Mutations in a minibinder designed against the bacterial glutamate mutase sigma subunit

Target, glutamate mutase sigma subunit: MQQRKIILGVAASDAHAVANHLIAHALRGIGYTVVNLGTCTPVEEFAEACREHPDAEAVVIGSLNGHIHEDLRDLAATKAEGAIRCPVIVGGNLSVGSKKDPAALERLYRLGVDRIVNDPAALPAVLDELRATRPVAEPLLAVS

Starting binder, 87 residues: GRRGRSLFFFSAEEIIEIMYEIAEDLRELFRREKDPGEREKILKEIEKEFLEQFRPYKENFNFEEVEELGEAFLEFLEEIYEEFHNQ

This is the structural model for those sequences.
Amino acid sequence: MQQRKIILGVAASDAHAVANHLIAHALRGIGYTVVNLGTCTPVEEFAEACREHPDAEAVVIGSLNGHIHEDLRDLAATKAEGAIRCPVIVGGNLSVGSKKDPAALERLYRLGVDRIVNDPAALPAVLDELRATRPVAEPLLAVS
Amino acid sequence: GRRGRSLFFFSAEEIIEIMYEIAEDLRELFRREKDPGEREKILKEIEKEFLEQFRPYKENFNFEEVEELGEAFLEFLEEIYEEFHNQ
């Protein structure tokens, strides 16, 4: 049976494990296959997971320690190389330190983040939106 | 919310499973981080996260055993720290 697959992890400098496992179990409970890379996961490990799981429909990265911009500094280059080809979703406590910094959110999009989801309960709806906007590869079967 | 929106509704069995997964992550972190001061920071951050994340799920549970389970889990994490500290 083919299930929807997600790659999940916590950003490279971040050891916060609790939300990571709660989200993994919640998504599995509604039918997702979740490849959970755990905590302290650098961008290159997310890229390796994408290579191992080319059917993954998204990468979901949590960050609670306030260092997400540094942790994702190589994301844009990694995506440009084609090592991560699915959408990247980031969530958690992204405003630690300087409160209400809209420029910090815009920087995440420039780094290659596709969606920011601070409430994990919204993940299924966001994933559905992203899936609905994917290019249609069918019907290449009958055309040469 | 919409009927049947229970993304973060967990059985006691699931919570226990999650707790063991967190504990194993802590052990893995301690295998890599050998400095006792850094280990203590990691432990305190995970304990704080558990308390912050666990609180919303208490609203989804119907019995006091969840709070006792949470307290027992925090003690378990402390025992892991002591286990690595005494090696």
């Amino acid at each position: 049976m083919q299930q929807r697959k997600i790659i999940l992890g916590v950003a490279a400098s971040d050891a916060h494990a609790v939300a990571n496992h709660l989200i993994a179990h919640a998504l599995r409970g509604i039918g997702y296959t979740v490849v959970n890379l755990g905590t302290c996961t650098p961008v290159e490990e997310f890229a390796e997971a994408c290579r191992e799981h080319p059917d993954a429909e998204a990468v979901v990265i949590g960050s609670l320690n306030g260092h997400i911009h540094e942790d994702l500094r190589d994301l844009a280059a990694t995506k440009a190389e084609g090592a991560i080809r699915c959408p990247v979703i980031v969530g958690g406590n992204l405003s630690v330190g300087s409160k209400k910094d809209p420029a910090a959110l815009e920087r995440l999009y420039r780094l290659g983040v596709d969606r920011i989801v601070n409430d994990p309960a919204a993940l299924p709806a966001v994933l559905d939106e992203l899936r609905a906007t994917r290019p249609v590869a069918e019907p290449l079967l009958a055309v040469s | 919310g919409r009927r049947g929106r229970s993304l973060f509704f967990f059985s006691a069995e699931e919570i226990i499973e999650i707790m063991y997964e967190i504990a194993e992550d802590l052990r893995e972190l301690f295998r890599r981080e050998k400095d006792p001061g850094e280990r203590e920071k990691i432990l305190k951050e995970i304990e704080k996260e558990f308390l912050e994340q666990f609180r919303p799920y208490k609203e989804n549970f119907n019995f006091e055993e969840v709070e006792e389970l949470g307290e027992a889990f925090l003690e378990f994490l402390e025992e892991i720290y002591e286990e690595f500290h005494n090696q």

The site ran from target loop residues A15 and H16 along the helix spanning A17 to I30, and included nearby L64, P120, A121 and P124. Binder loop residues L7, F8 and F10 covered its largely nonpolar end. Binder helix 1 faced target H21 and H25, and helix 2 faced target H16, V18 and L22. All structures and binding effects described here were computed, not measured. Each mutant was compared with its parent sequence, the best design up to that point.

1. I22L was predicted to be strongly damaging. In binder helix 1, isoleucine had packed against target V18 and H21, and leucine kept both while adding A17. Binder I18 also reached target H21. These contacts did not explain the loss, although leucine's different branching may have fitted less well.

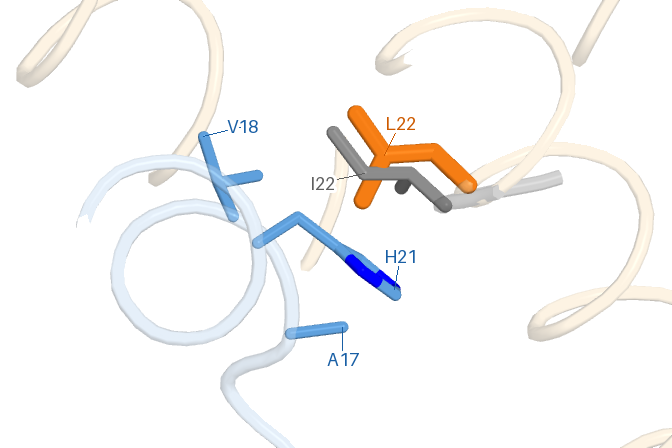
Binder mutation I22L, with the old side chain in gray, the new one in orange, and target A17, V18 and H21 in blue. Here and below, any dashes link polar atoms that lie close in one sampled model; only those that persist from model to model count as bonds in the text.

2. With L7R and L29D, predicted affinity fell sharply. Binder L7 had rested on target A26, I30, A121 and P124, and L29 in helix 1 on target A15. The mutant could not be placed reliably. Charged side chains probably suited these nonpolar surfaces poorly, but the mutations were not assessed separately.

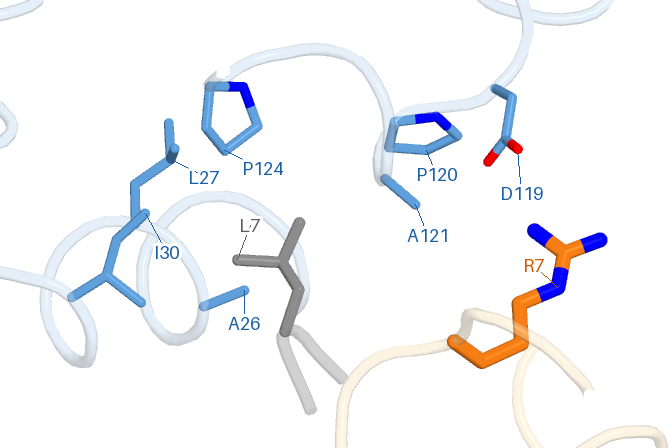
L7R, with the mutant laid onto the parent's pose, beside target A26, L27, I30, P120, A121 and P124.

3. E45H and E49F, both in helix 2, sent computed binding far down. Binder E45 had touched target H16, while E49 had lain against target H16, V18 and L64 and hydrogen-bonded to the backbone of A17, V18 and A19. No dependable binding geometry emerged. A carboxylate suits the exposed amides at the start of a helix, and phenylalanine's inability to cap them was a likely cause.

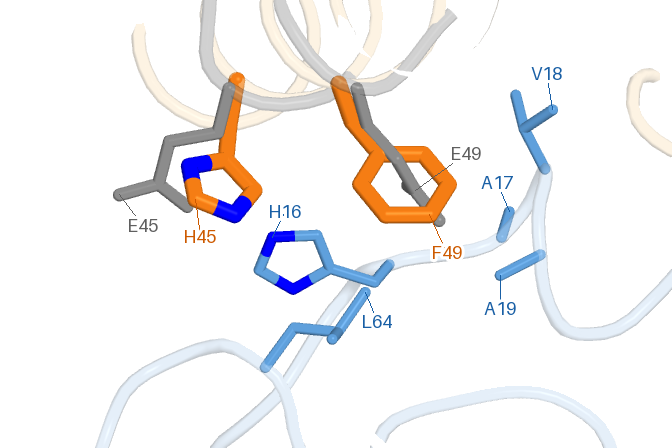
E49F and E45H beside target H16, A17, V18, A19 and L64.

4. The mutant carrying E45N and Q53M was predicted to bind much worse. In the parent's helix 2, E45 had met target H16, and Q53 target V18 and L22. Methionine might have seemed a good match for those aliphatic residues, but the mutant's position was uncertain and the cause remained unresolved.

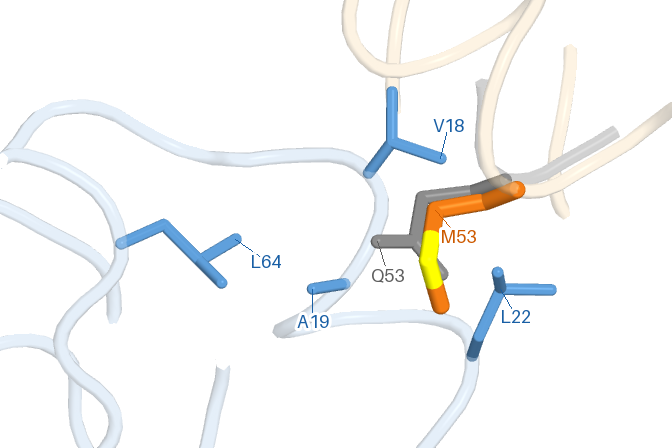
Q53M near target V18, A19, L22 and L64.

5. E21S with Y57G greatly decreased predicted affinity. In helix 1, serine still touched target H21 but lost glutamate's packing and hydrogen bond with target H25, which binder E17 also left. Target L22 lost contact with binder position 57, in helix 2, and with F8. Binder E14 gained a hydrogen bond to target H25 and I42 reached target A15, apparently too little to make up for the shortened side chains.

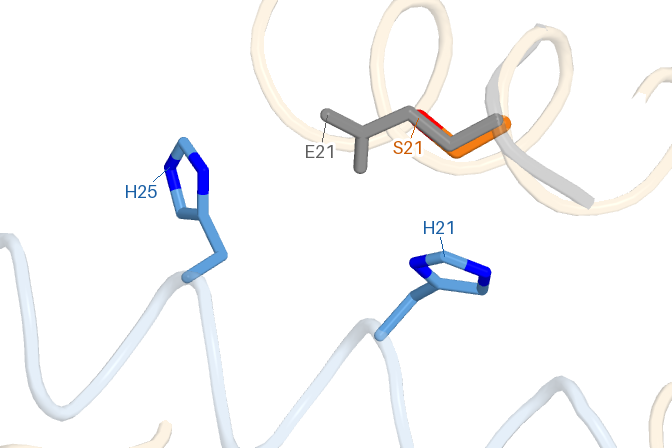
E21S facing target H21 and H25.

6. Combining E14I and E21V in helix 1 was predicted to be severely damaging. Binder E14 had made no persistent target contact, whereas E21 had lain against target H21 and H25, hydrogen-bonding to the latter. The complex could not be modelled with confidence. Valine's inability to form that bond offered a plausible reason, and isoleucine at 14 could not have supplied the substitute seen in mutant 5.

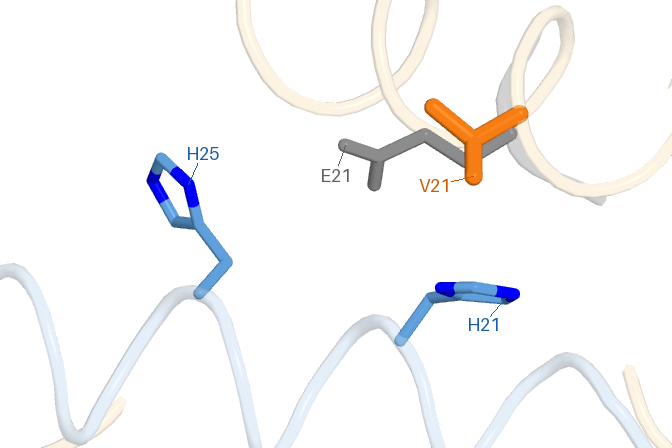
E21V facing target H21 and H25.

7. I22L together with I46F lowered computed binding. Leucine at binder position 22 again added target A17 to V18 and H21. In helix 2, I46 had only grazed target A15 and V18, and F46 was similarly marginal against A15 and A17. The loss was smaller than with I22L alone, suggesting partial compensation by F46, though its contacts did not show how.

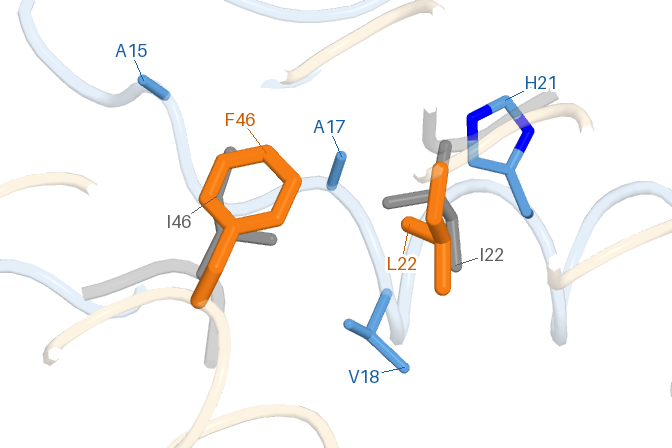
I22L and I46F around target A15, A17, V18 and H21.

8. With E45M, predicted affinity rose. Glutamate at this helix 2 position had touched only target H16, while methionine lay against both A15 and H16. A flexible, uncharged side chain probably covered this target loop better than a carboxylate did. E45M was carried forward in the new parent sequence.

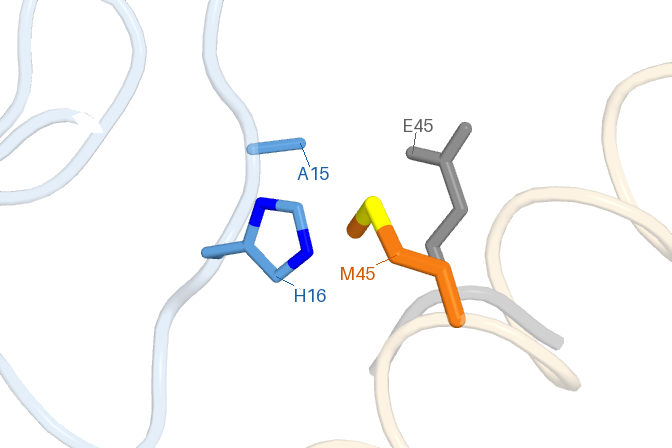
E45M beside target A15 and H16.

9. The E21R and I22V mutant was predicted to bind worse. In this parent, binder E21 had hydrogen-bonded to target H21 and H25. Arginine kept only packing against H21 and came near target R28, so lost bonds and charge repulsion were plausible causes. Binder E14 picked up a bond to target H25, and V22 added target A17 and H21 to the existing V18 contact, without rescuing the pair.

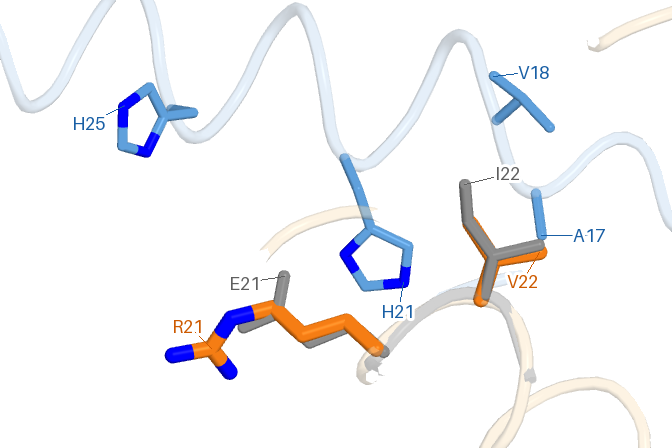
I22V and E21R with target A17, V18, H21 and H25.

10. K41E decreased predicted affinity. Neither lysine nor glutamate at this helix 2 position held a lasting target contact, yet binder F8 lost target L22 and binder F54 lost target V18. The charge reversal may have shifted the binder indirectly, but no local contact accounted for the result.

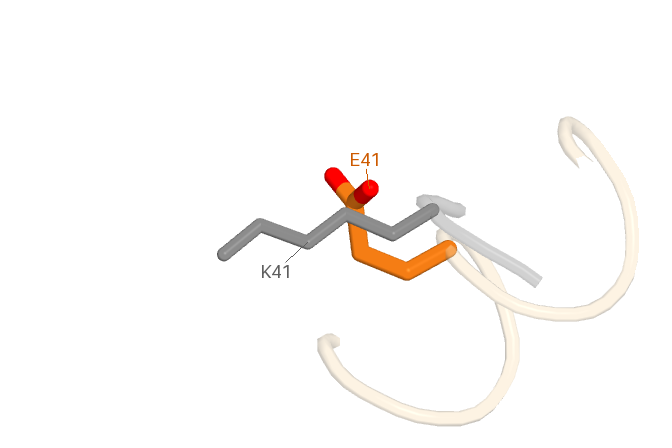
K41E, with no target residue near enough to be drawn.

11. For R32N with F50L, computed binding went down steeply. In helix 1, R32 had merely brushed target T39, and asparagine made no steady contact. In helix 2, leucine still met target V18, as F50 had. Binder I22 and I46 gained contacts, while D25 lost target A17 and L29 lost target A15. The aromatic ring may have supported the packing around V18, although its role was not isolated.

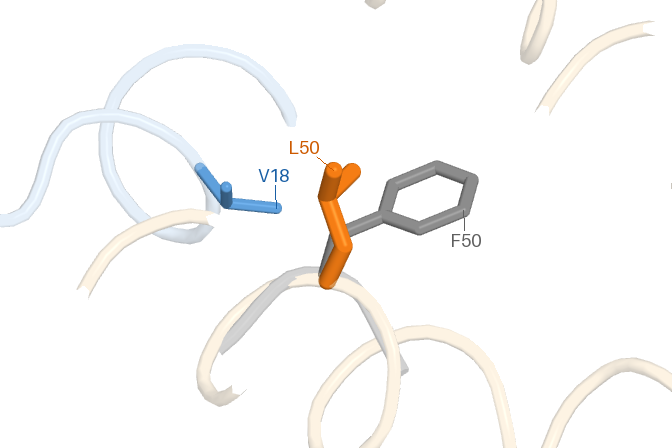
F50L next to target V18.

12. I22V plus Q53F was predicted to be damaging. Valine kept target V18 and added A17. Binder Q53 had spanned target V18, A19 and L22, whereas phenylalanine met only L22. Binder I46 gained target A17, but F54 lost target V18 and L22, and L29 lost target A15. The rigid ring may have disturbed the seating of helix 2, though I22V could also have contributed.

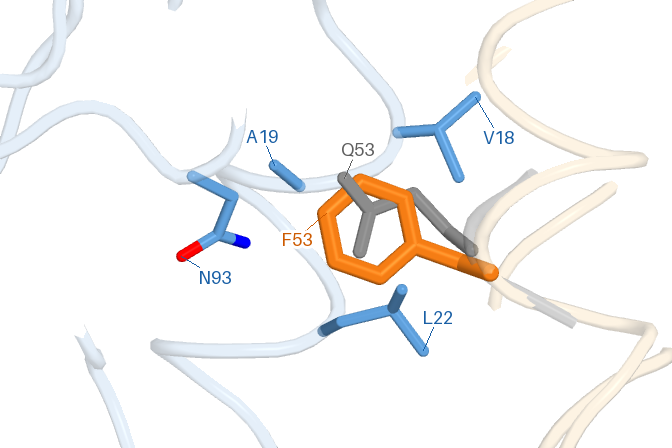
Q53F among target V18, A19, L22 and N93.

13. M45Q and E49Y caused a large fall in predicted affinity. They replaced the methionine covering target A15 and H16 and the glutamate bonded to the backbone of target A17, V18 and A19. No reliable arrangement of the complex was found. As in mutant 3, an aromatic residue had replaced E49, which strengthened the inference that the helix cap mattered, though position 45 changed both times.

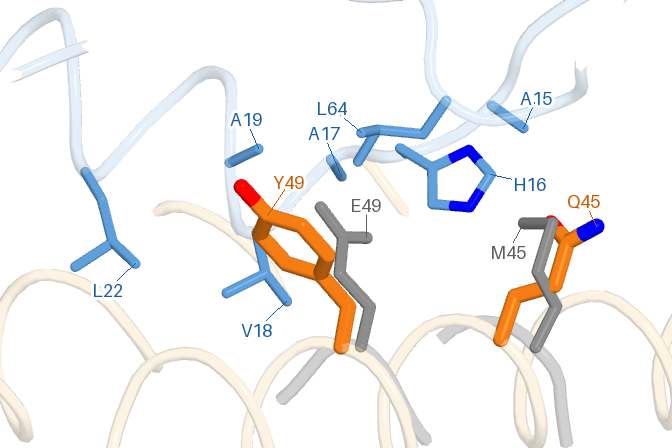
E49Y and M45Q beside target A15 to A19, L22 and L64.

14. L7F with Y57I was predicted to be advantageous. In the binder loop, phenylalanine retained leucine's contacts with target A26, L27, I30, A121 and P124 and added P120, probably filling this nonpolar patch more fully. Isoleucine kept tyrosine's contact with target L22. Binder I22 gained target A17 and I46 gained target H16 and A17, while binder D25, L29 and F54 lost target A17, A15 and V18, respectively. Neither mutation could be credited alone, and both joined E45M in the parent sequence.

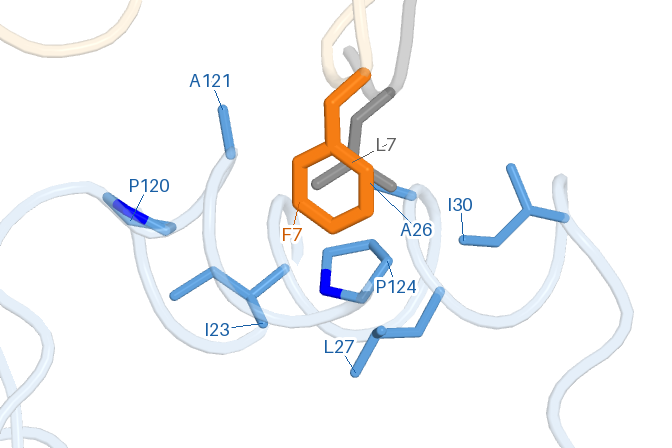
L7F among target I23, A26, L27, I30, P120, A121 and P124.

15. I46F and E65K left computed binding essentially unchanged. Binder I46 had touched target H16 and A17, and phenylalanine kept only A17. Position 65, in helix 3, had no stable target contact with either charge. Binder I22 traded target A17 for H21, and D25 regained target A17, so small shifts may have balanced out. The parent sequence was retained.

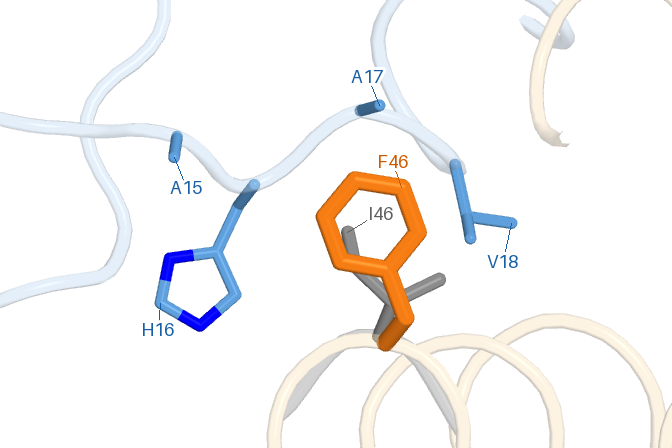
I46F near target A15, H16, A17 and V18.

16. The I18Q mutant was predicted to bind worse. Like isoleucine, glutamine in helix 1 contacted target H21, L22 and H25, and both it and binder E14 formed new hydrogen bonds to H25. However, binder E21 lost its bonds to both target histidines. The new polar group seemed to compete with E21 while offering target L22 a less hydrophobic neighbor.

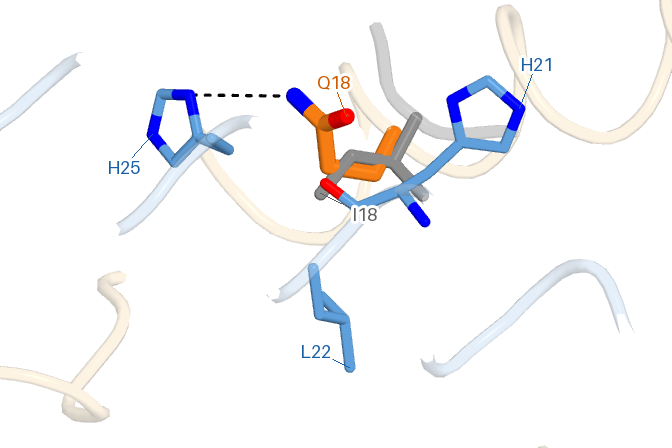
I18Q against target H21, L22 and H25.

17. M45I with Q53K was predicted to be tolerated, with no clear gain or loss. Isoleucine kept target H16 but lost A15, and lysine kept target V18 and L22, presumably through its aliphatic stem, but lost A19. Binder D25 regained target A17, while F7, I22 and I46 gave up some packing. The contacts did not explain why these losses cost so little. Neither mutation was carried forward.

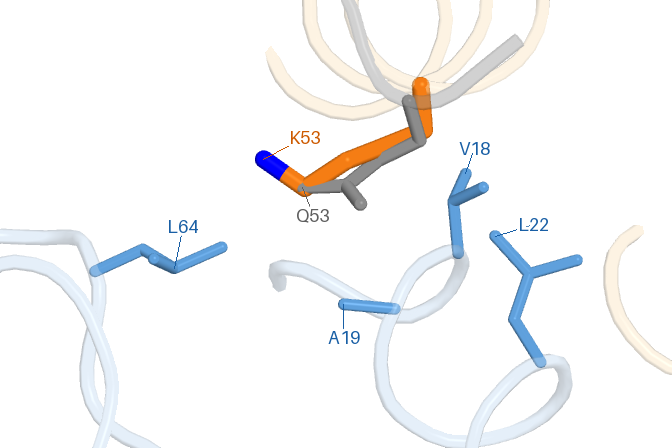
Q53K near target V18, A19, L22 and L64.

18. With R3A and M45I, predicted affinity fell. Binder loop position 3 had no regular target partner before or after, and isoleucine at 45 again touched target H16 without reaching A15. Because mutant 17 had tolerated the same lost contact, either R3A carried an indirect cost or Q53K may have offset a cost of M45I there.

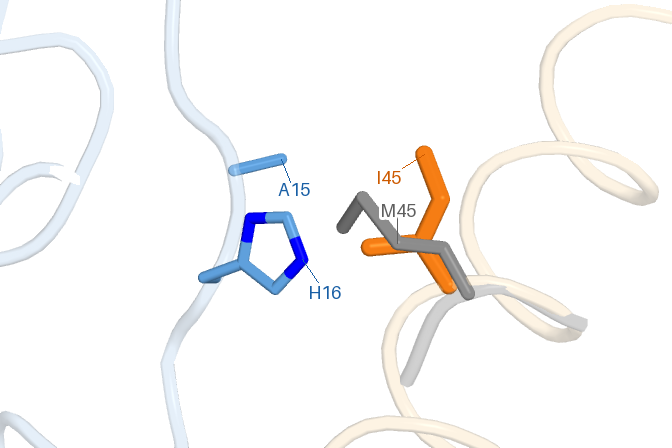
M45I beside target A15 and H16.

19. G4M and M19Q kept predicted affinity about level. Methionine at binder loop position 4 reached target A121 and A122, where glycine had made no sustained contact. Position 19 in helix 1 lacked a steady target partner in either form. The added packing at the rim brought no evident net benefit in this pair, and the parent sequence stood.

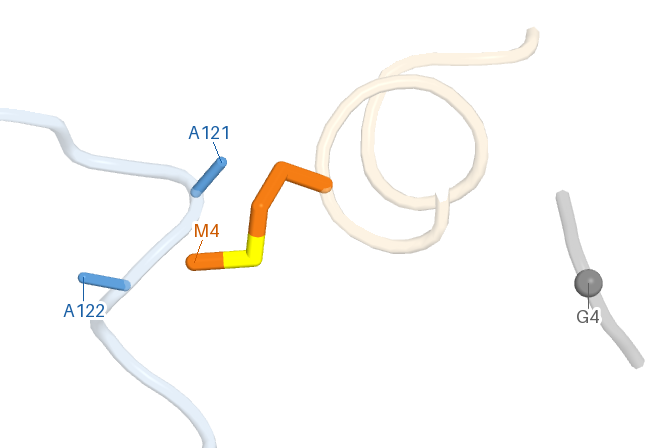
G4M beside target A121 and A122, with the parent laid onto the mutant's pose.

The best design overall was mutant 14, carrying L7F, E45M and Y57I. It was predicted to bind far better than the starting binder, and its interface was modelled with confidence.

Final binder: GRRGRSFFFFSAEEIIEIMYEIAEDLRELFRREKDPGEREKILKMIEKEFLEQFRPIKENFNFEEVEELGEAFLEFLEEIYEEFHNQ

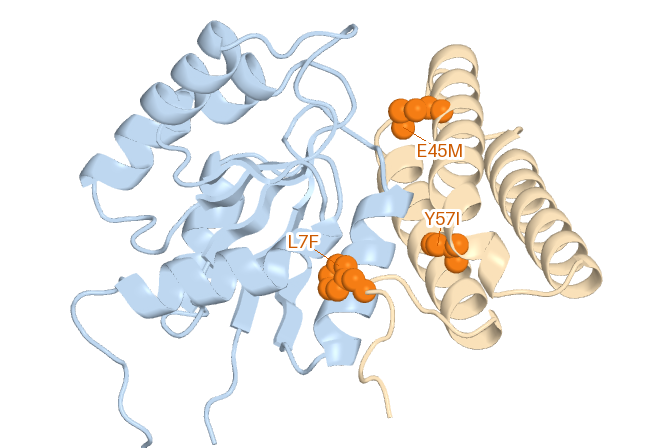
The whole final complex, with the target in pale blue, the binder in pale orange, and side chains that differ from the start as orange spheres.

The predictions favored a binder that covered both ends of the target helix with nonpolar side chains and met its polar groups with carboxylates. At one end, aromatic binder F7, F8 and F10 covered the surface around target L22, A26, I30 and P120. At the other, flexible binder M45 lay over target A15 and H16, while E49 capped the backbone of target A17 to A19. Between them, binder E21 hydrogen-bonded to target H21 and H25, supported by D25 at H21. Hydrophobic binder I18, I22, I46, F50 and I57, with a long, flexible side chain at 53, enclosed target A17, V18 and L22.

The predictions disfavored leucine at binder position 22, glutamine at 18 and glutamate at 41, each seen as a single mutation. Paired mutations argued, less directly, against aromatic residues at 49, replacing E21, charges at 7 and 29, leucine at 50, methionine or phenylalanine at 53, and glycine at 57. Extra contacts alone were a poor guide, and computed binding went up only where nonpolar coverage grew with the E21 and E49 hydrogen bonds intact.